Client: An arginine on a helix of this Chromobacterium chemotaxis protein meets both acidic and basic side chains of my antibody Fv.

The target is: MDLEQELANHAELKQCLKEALSRQSGLDAEVVSRDDRCELGQWLHSHAKGAHGGLGILQTCISRHAMLHREAGQIARLINQRRFQEAARALDDDALDVAISAAASSIHLLRQAIDEDKPAST

My starting design is: VH: QVQLQQSGPRLVRPSQTLSLTCAISGDSITSKFTYWSWIRQSPSRGLEWLGRTEVSLGQYNYYAVSVKSRITVNPDTSRNQFTLQLNSVTPEDTALYYCARIKRGPYGFSGETYWGQGTLVTVSS VL: QSALTQPASVSGSPGQSITISCTGTSSDVEHGIGQSWYQQHPDKAPKVLLYDVDKRASGVSSRFSGSKSGNTASLTISGLQAEDQADYHCSSYTESNQQVFGGGTKLTVL

Predicted starting complex, target first:
Amino acid sequence: MDLEQELANHAELKQCLKEALSRQSGLDAEVVSRDDRCELGQWLHSHAKGAHGGLGILQTCISRHAMLHREAGQIARLINQRRFQEAARALDDDALDVAISAAASSIHLLRQAIDEDKPAST
Amino acid sequence: QVQLQQSGPRLVRPSQTLSLTCAISGDSITSKFTYWSWIRQSPSRGLEWLGRTEVSLGQYNYYAVSVKSRITVNPDTSRNQFTLQLNSVTPEDTALYYCARIKRGPYGFSGETYWGQGTLVTVSS
Amino acid sequence: QSALTQPASVSGSPGQSITISCTGTSSDVEHGIGQSWYQQHPDKAPKVLLYDVDKRASGVSSRFSGSKSGNTASLTISGLQAEDQADYHCSSYTESNQQVFGGGTKLTVL
């Protein structure tokens, strides 16, 4: 799993919402809103749980990643319903920015914890 | 360059199952952000979407309301192809059947679409 | 009984601009979440011209442009050429994961 690429993809999600709002174009709100319809989410719910389920930070990553998708999904649904003023206000609100930053920070901590959890070797 | 090669019977009797195959070359059925779709065309109804599948992060199928009770779209990752099964056909299912690939953005619905050559299927006794 | 209404035919002379309309319900067009246009020459499969309202597919001339306002999507072809003579189909994606099509428009270049 390329976690840096997935962080970059999720960091661009806000820009995707802004572009859709500007173009008044639709989004796949089901994909946007679910934490299990992206590569990071699939990895967190399956492989990471199996291999690193004992790390406390893993549950934090799952929770923050899900919150990011919920916040983004609410905005995508407003855009699809052509409730553009509400979508614009939601994009100006800190909630999505905080969710993106929190998810990114937790993934960085998870990477560090995975590296430190590796067996000592020569 | 993607190519979609369609195959299947061109004559089907009423009440039987219409079954068509779309073989993919130049792309993988598991490609991200890709819909694999079936659409048909008749003089009386024009173009009519039947269903689609997406298989990169699990299998997700979507079917047109008008055929939902009779249709199955099945991906086959080992053969890089997908099939249409339409049960209990009537003469009104006579049409030119297309498969199509839709490359969409990560969060978009529509995208660049490549259509197969089409297969004319006649439903009659 | 197409979900979207297009004129059955339009015509224009070489060099002119023409616009093909595509009208549907609020749920199919105004609140639709994806919109495409396809060109179909006789005995050929359709090919995409525009997707996501106004994005041109690879290799499609800038003479083709699209827009959407209210319940109507529009395809505009500027600088008509003889090879533009074809059938044109509009399509929309709905929030309920359906795709709907117009009845098609036959363009004649005179």

Consultant: That is target Arg23. I label antibody residues heavy or light, numbered sequentially along each chain; unlabelled residues are the target's. All structures and binding effects here are computed predictions, not measurements. Each design is compared with the best so far, the reference.

Client: Quick question: does light Gly32Leu make the antibody bind better?

Consultant: Yes, predicted binding goes up greatly, and this becomes the reference. Neither residue at this CDR-L1 position keeps contact with the target. Elsewhere, light His31 gains packing against Asn80, light Glu95 a hydrogen bond to it, and light Lys68 one to the Gln24 backbone. Replacing flexible glycine may settle the loop and position its neighbours.

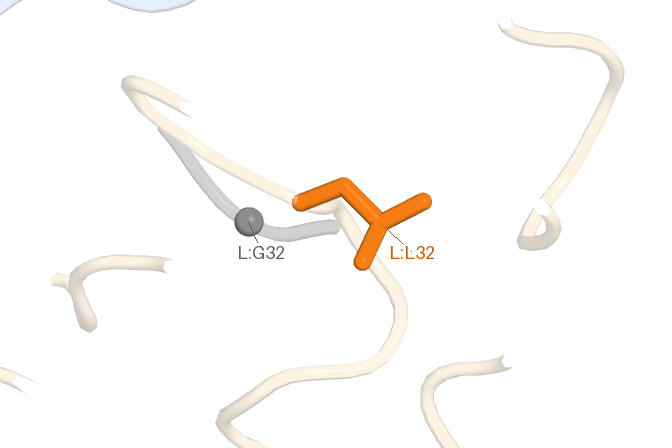
Light Gly32Leu, with the old side chain gray and the new orange; target residues, blue in close-ups, are too distant to appear. These views use one predicted model apiece and draw its polar contacts as dashes; the description keeps to bonds found in a majority of the models.

Client: Should heavy Arg104Lys be avoided?

Consultant: Not necessarily; it is predicted to be neutral, so the reference stays. The CDR-H3 arginine sits near the like-charged Arg37, while lysine has no lasting target contact. Removing that apparent repulsion brings no evident benefit.

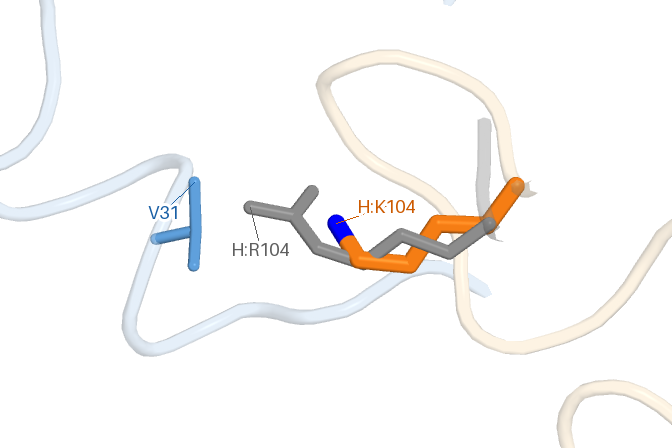
Heavy Arg104Lys with target Val31.

Client: Can heavy Lys32His with light Asp52Ser out-bind the reference?

Consultant: No, it is predicted to fall far short. In CDR-H1, histidine still lies against Glu39, but a hydrogen bond replaces lysine's salt bridge. In CDR-L2, serine gives up aspartate's salt bridge and backbone hydrogen bond to Arg23, only grazing it and Ser25. Lost charge pairing is the likely cause, though either edit could dominate.

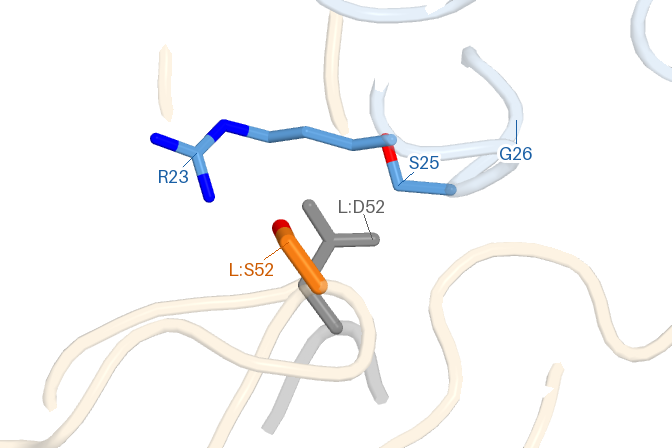
Light Asp52Ser with target Arg23, Ser25 and Gly26.

Client: Would ordering heavy Tyr60Phe give me a better binder than I have now?

Consultant: No, an equivalent one is expected, and the edit is not kept. Both rings rest against Arg37 from CDR-H2, suggesting that the hydroxyl adds little.

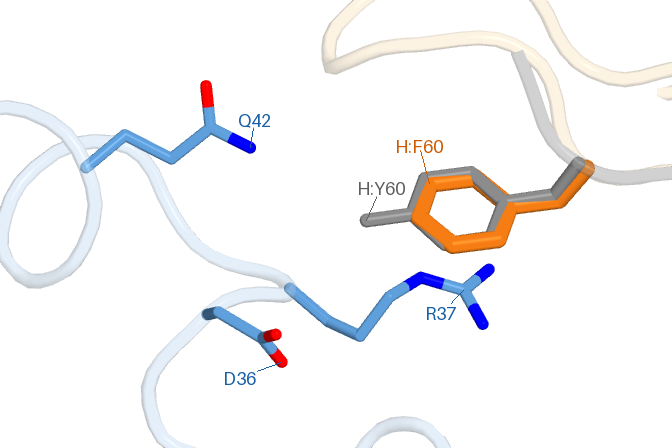
Heavy Tyr60Phe with target Asp36, Arg37 and Gln42.

Client: Does heavy Leu57Asp with heavy Phe109Tyr improve binding?

Consultant: No, modelled binding is far worse. The CDR-H2 leucine covers Cys38, Glu39 and Gln42; aspartate keeps only Gln42 and brings negative charge near Glu39. In CDR-H3, tyrosine preserves phenylalanine's packing against Leu27 and Asp28. That makes aspartate the likelier culprit, but the pair does not isolate it.

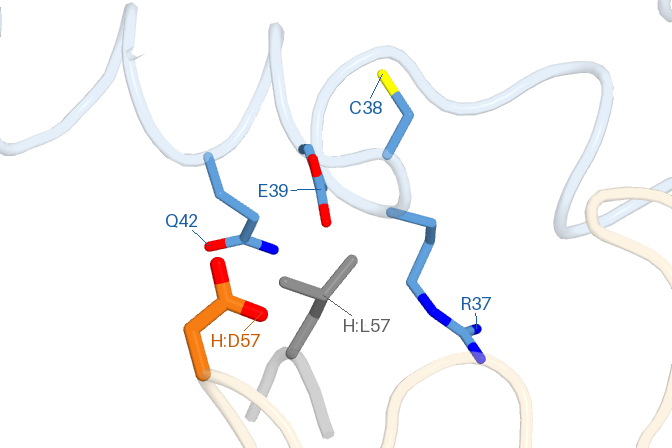
Heavy Leu57Asp with target Cys38, Glu39 and Gln42.

Client: Should I avoid heavy Gly108Tyr with heavy Phe109Met?

Consultant: Not necessarily; the prediction is neutral, and the reference stands. Where the CDR-H3 glycine just brushes Asp28, tyrosine lies against Cys16 and Leu27 and hydrogen-bonds to Glu19. Methionine keeps phenylalanine's partners. Meanwhile heavy Arg104 is no longer near Arg37, and light Glu95 loses its bond to Asn80, so gains and losses may cancel.

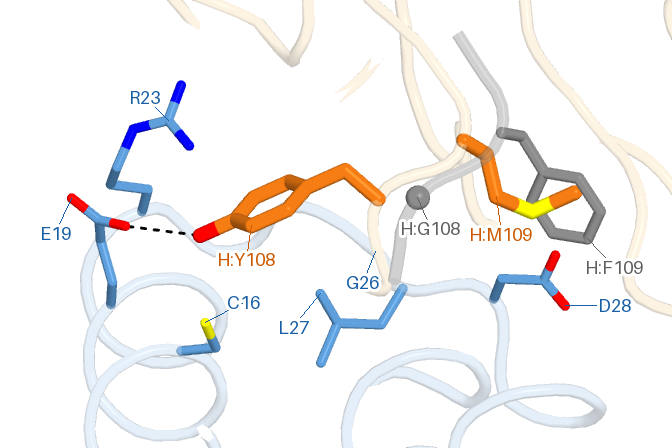
Heavy Gly108Tyr and Phe109Met with target Cys16, Glu19, Leu27 and Asp28.

Client: Can light His31Gln with light Lys55Trp beat the reference?

Consultant: No, it ties in the predictions and is set aside. The CDR-L1 histidine contacts Asn80, Gln81 and Arg82; glutamine drops Gln81 but hydrogen-bonds to the backbones of Gln24 and Ile79. In CDR-L2, tryptophan leans on Arg23 as lysine does, without the like charge. The contacts do not explain why this yields no gain.

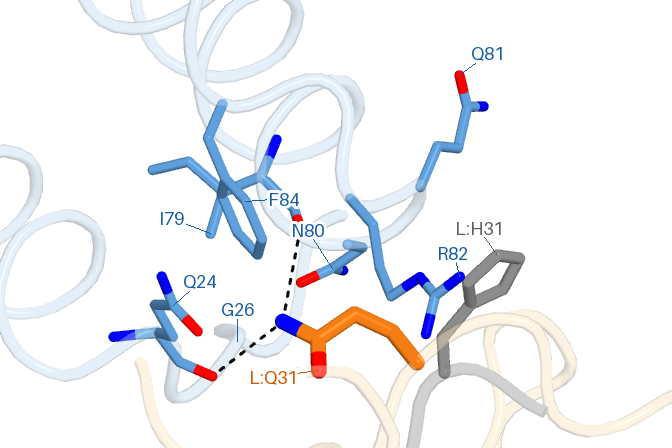
Light His31Gln with target Gln24, Ile79, Asn80, Gln81 and Arg82.

Client: Would ordering light Asp52Tyr give me a better binder?

Consultant: No, a worse one is predicted. Tyrosine packs against Arg23 and Ser25, but the salt bridge and backbone hydrogen bond to Arg23 disappear, and heavy Leu57 loses its packing with Gln42. Aromatic bulk seems a poor substitute for an acid facing this arginine.

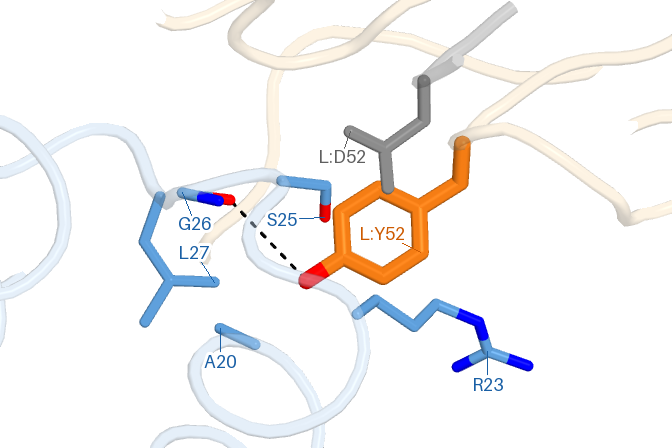
Light Asp52Tyr with target Ala20, Arg23 and Ser25.

Client: Does heavy Tyr107Ile make it bind better?

Consultant: No, computed binding is worse. This CDR-H3 tyrosine occupies a hydrophobic patch formed by Leu13, Cys16 and Val32. Isoleucine keeps the backbone-to-backbone hydrogen bond with Asp28 but trades Cys16 for Leu27. A shorter, branched side chain probably fills the patch less well than a ring.

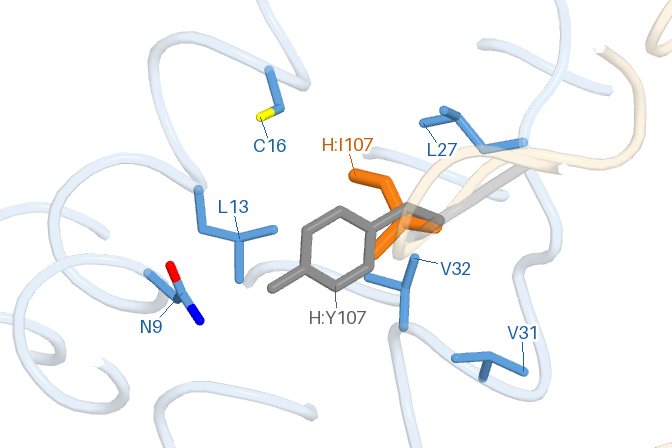
Heavy Tyr107Ile with target Leu13, Cys16, Leu27 and Val32.

Client: Should heavy Arg104Ser be avoided?

Consultant: Yes, predicted binding drops. Serine makes no persistent target contact, the like charge near Arg37 is gone, and heavy Tyr62 gains packing against Glu30, none of which explains the loss. Since lysine is tolerated, length or positive charge may help support the loop.

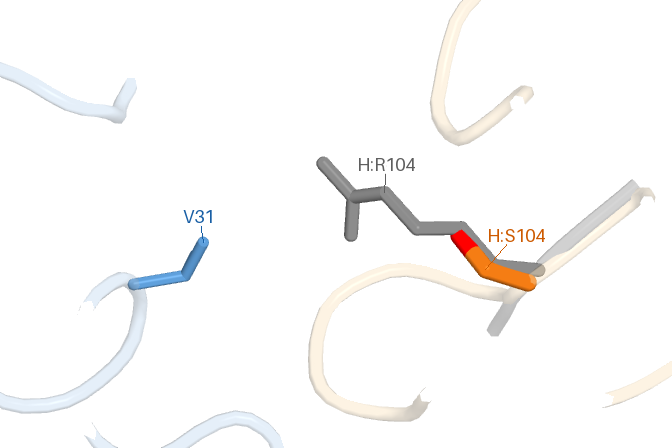
Heavy Arg104Ser with target Val31.

Client: Can heavy Gly108Leu with light Asn97Gln out-bind the reference?

Consultant: Yes, it is predicted to, and both edits join the reference. Leucine rests on Leu27, where glycine only skims Asp28. In CDR-L3, the longer glutamine keeps asparagine's hydrogen bond to Glu30, packs against it and also bonds to Asp28. Heavy Tyr62 gains packing against Glu30 too. Hydrophobic contact, polar reach or both could account for the gain.

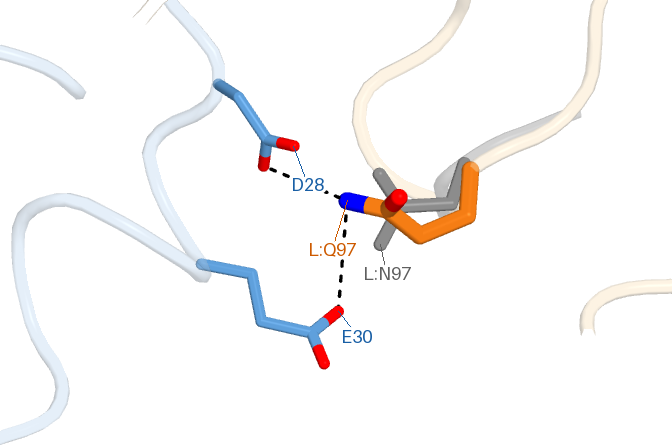
Light Asn97Gln with target Asp28 and Glu30.

Client: Would ordering heavy Leu57Gly with heavy Phe109Pro get me a better binder?

Consultant: No, a far worse one is expected. Glycine abandons leucine's packing against Cys38 and Glu39 and hardly reaches Gln42. Proline loses Leu27 and only grazes Asp28. Nearby contacts shift: heavy Ser56 gains a backbone hydrogen bond to Gln42, for instance, while light His31 leaves Arg82. Stripping hydrophobic packing from both loops plausibly explains the drop, and proline may also distort CDR-H3.

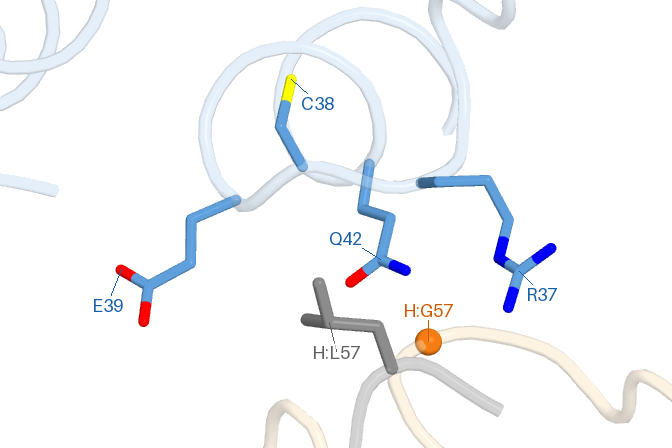
Heavy Leu57Gly with target Cys38, Glu39 and Gln42.

Client: Does heavy Glu112Pro improve binding?

Consultant: No, predicted binding stays about the same, and the reference is unchanged. Neither residue at this CDR-H3 position holds a target contact, which may be why even proline is tolerated.

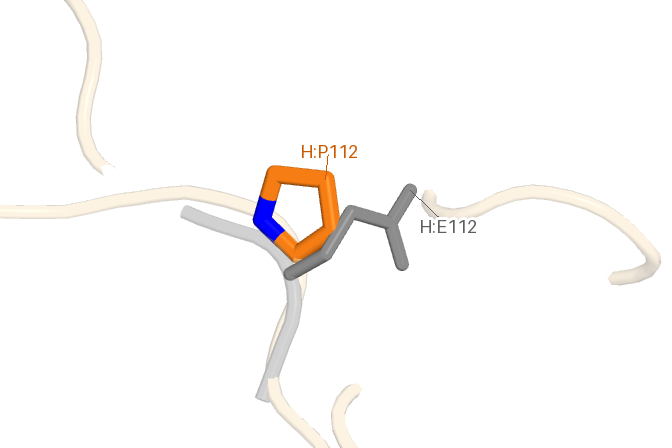
Heavy Glu112Pro, with no target residue near enough to draw.

Client: Should heavy Tyr35Arg with heavy Tyr107Val be avoided?

Consultant: Yes, modelled binding drops. In CDR-H1, arginine replaces a hydrogen bond to Asp28 with a salt bridge. Valine keeps the backbone bond to Asp28 but exchanges Leu13 for Leu27, while heavy Leu108 loses Leu27. As with isoleucine, losing the ring may be costly, although the arginine could contribute.

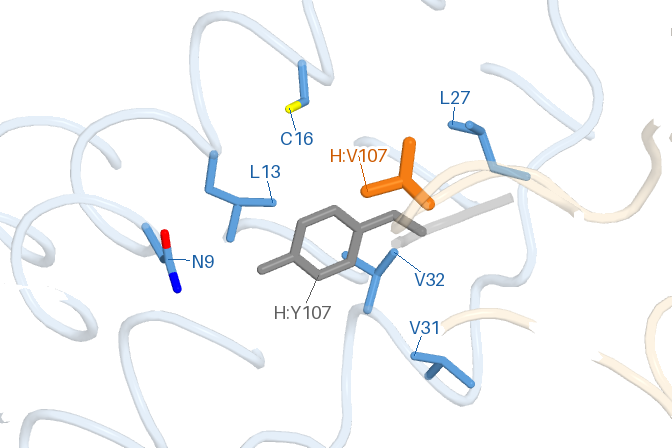
Heavy Tyr107Val with target Leu13, Cys16, Leu27 and Val32.

Client: Can heavy Leu108Ala with heavy Phe109Asn out-bind the reference?

Consultant: No, it falls far short in the predictions. Both positions let go of Leu27: alanine merely brushes Asp28, while asparagine contacts and hydrogen-bonds to it. Light Glu95 also loses Asn80, and light His31 trades Arg82 packing for a bond to the Asn80 backbone. The new polar contacts apparently cannot make up for uncovering Leu27.

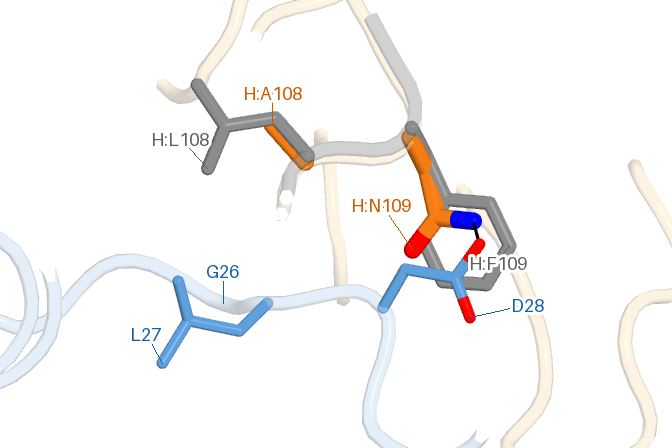
Heavy Leu108Ala and Phe109Asn with target Gly26, Leu27 and Asp28.

Client: Which design is best overall?

Consultant: The one carrying light Gly32Leu, heavy Gly108Leu and light Asn97Gln. It is predicted to bind far better than the start, with a confidently modelled interface.

Its sequence is: VH: QVQLQQSGPRLVRPSQTLSLTCAISGDSITSKFTYWSWIRQSPSRGLEWLGRTEVSLGQYNYYAVSVKSRITVNPDTSRNQFTLQLNSVTPEDTALYYCARIKRGPYLFSGETYWGQGTLVTVSS VL: QSALTQPASVSGSPGQSITISCTGTSSDVEHLIGQSWYQQHPDKAPKVLLYDVDKRASGVSSRFSGSKSGNTASLTISGLQAEDQADYHCSSYTESQQQVFGGGTKLTVL

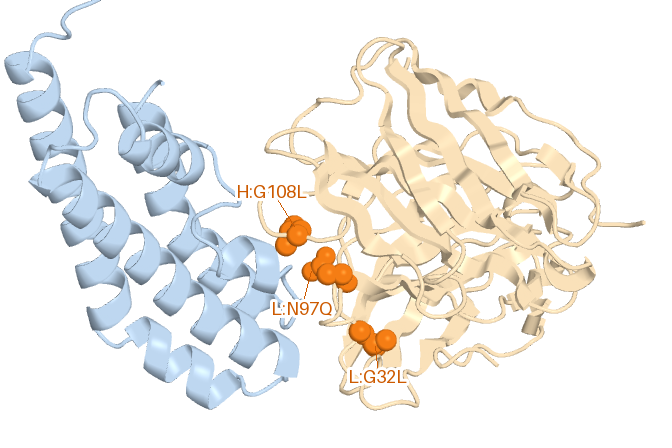
The final complex, target pale blue and antibody pale orange, with side chains that differ from the start as orange spheres.

Client: What does this target want from a binder?

Consultant: The predictions favor hydrophobic cover from CDR-H3: tyrosine at heavy 107 against Leu13, Cys16 and Val32, and large nonpolar side chains at heavy 108 and 109 over Leu27. They also favor an acid at light 52 facing Arg23, and leucine over glycine at light 32, probably for loop shape. Lysine at heavy 32 for Glu39, leucine at heavy 57 over Cys38 and glutamine at light 97 for Asp28 and Glu30 look useful, though that evidence, like that for heavy 108 and 109, comes from paired edits.

Heavy 60 accepts phenylalanine, heavy 104 lysine and heavy 112 proline. The predictions argue against serine at heavy 104, branched aliphatic replacements at heavy 107, giving up the salt bridges to Arg23 and Glu39, and shrinking the side chains that cover Leu27 and Cys38.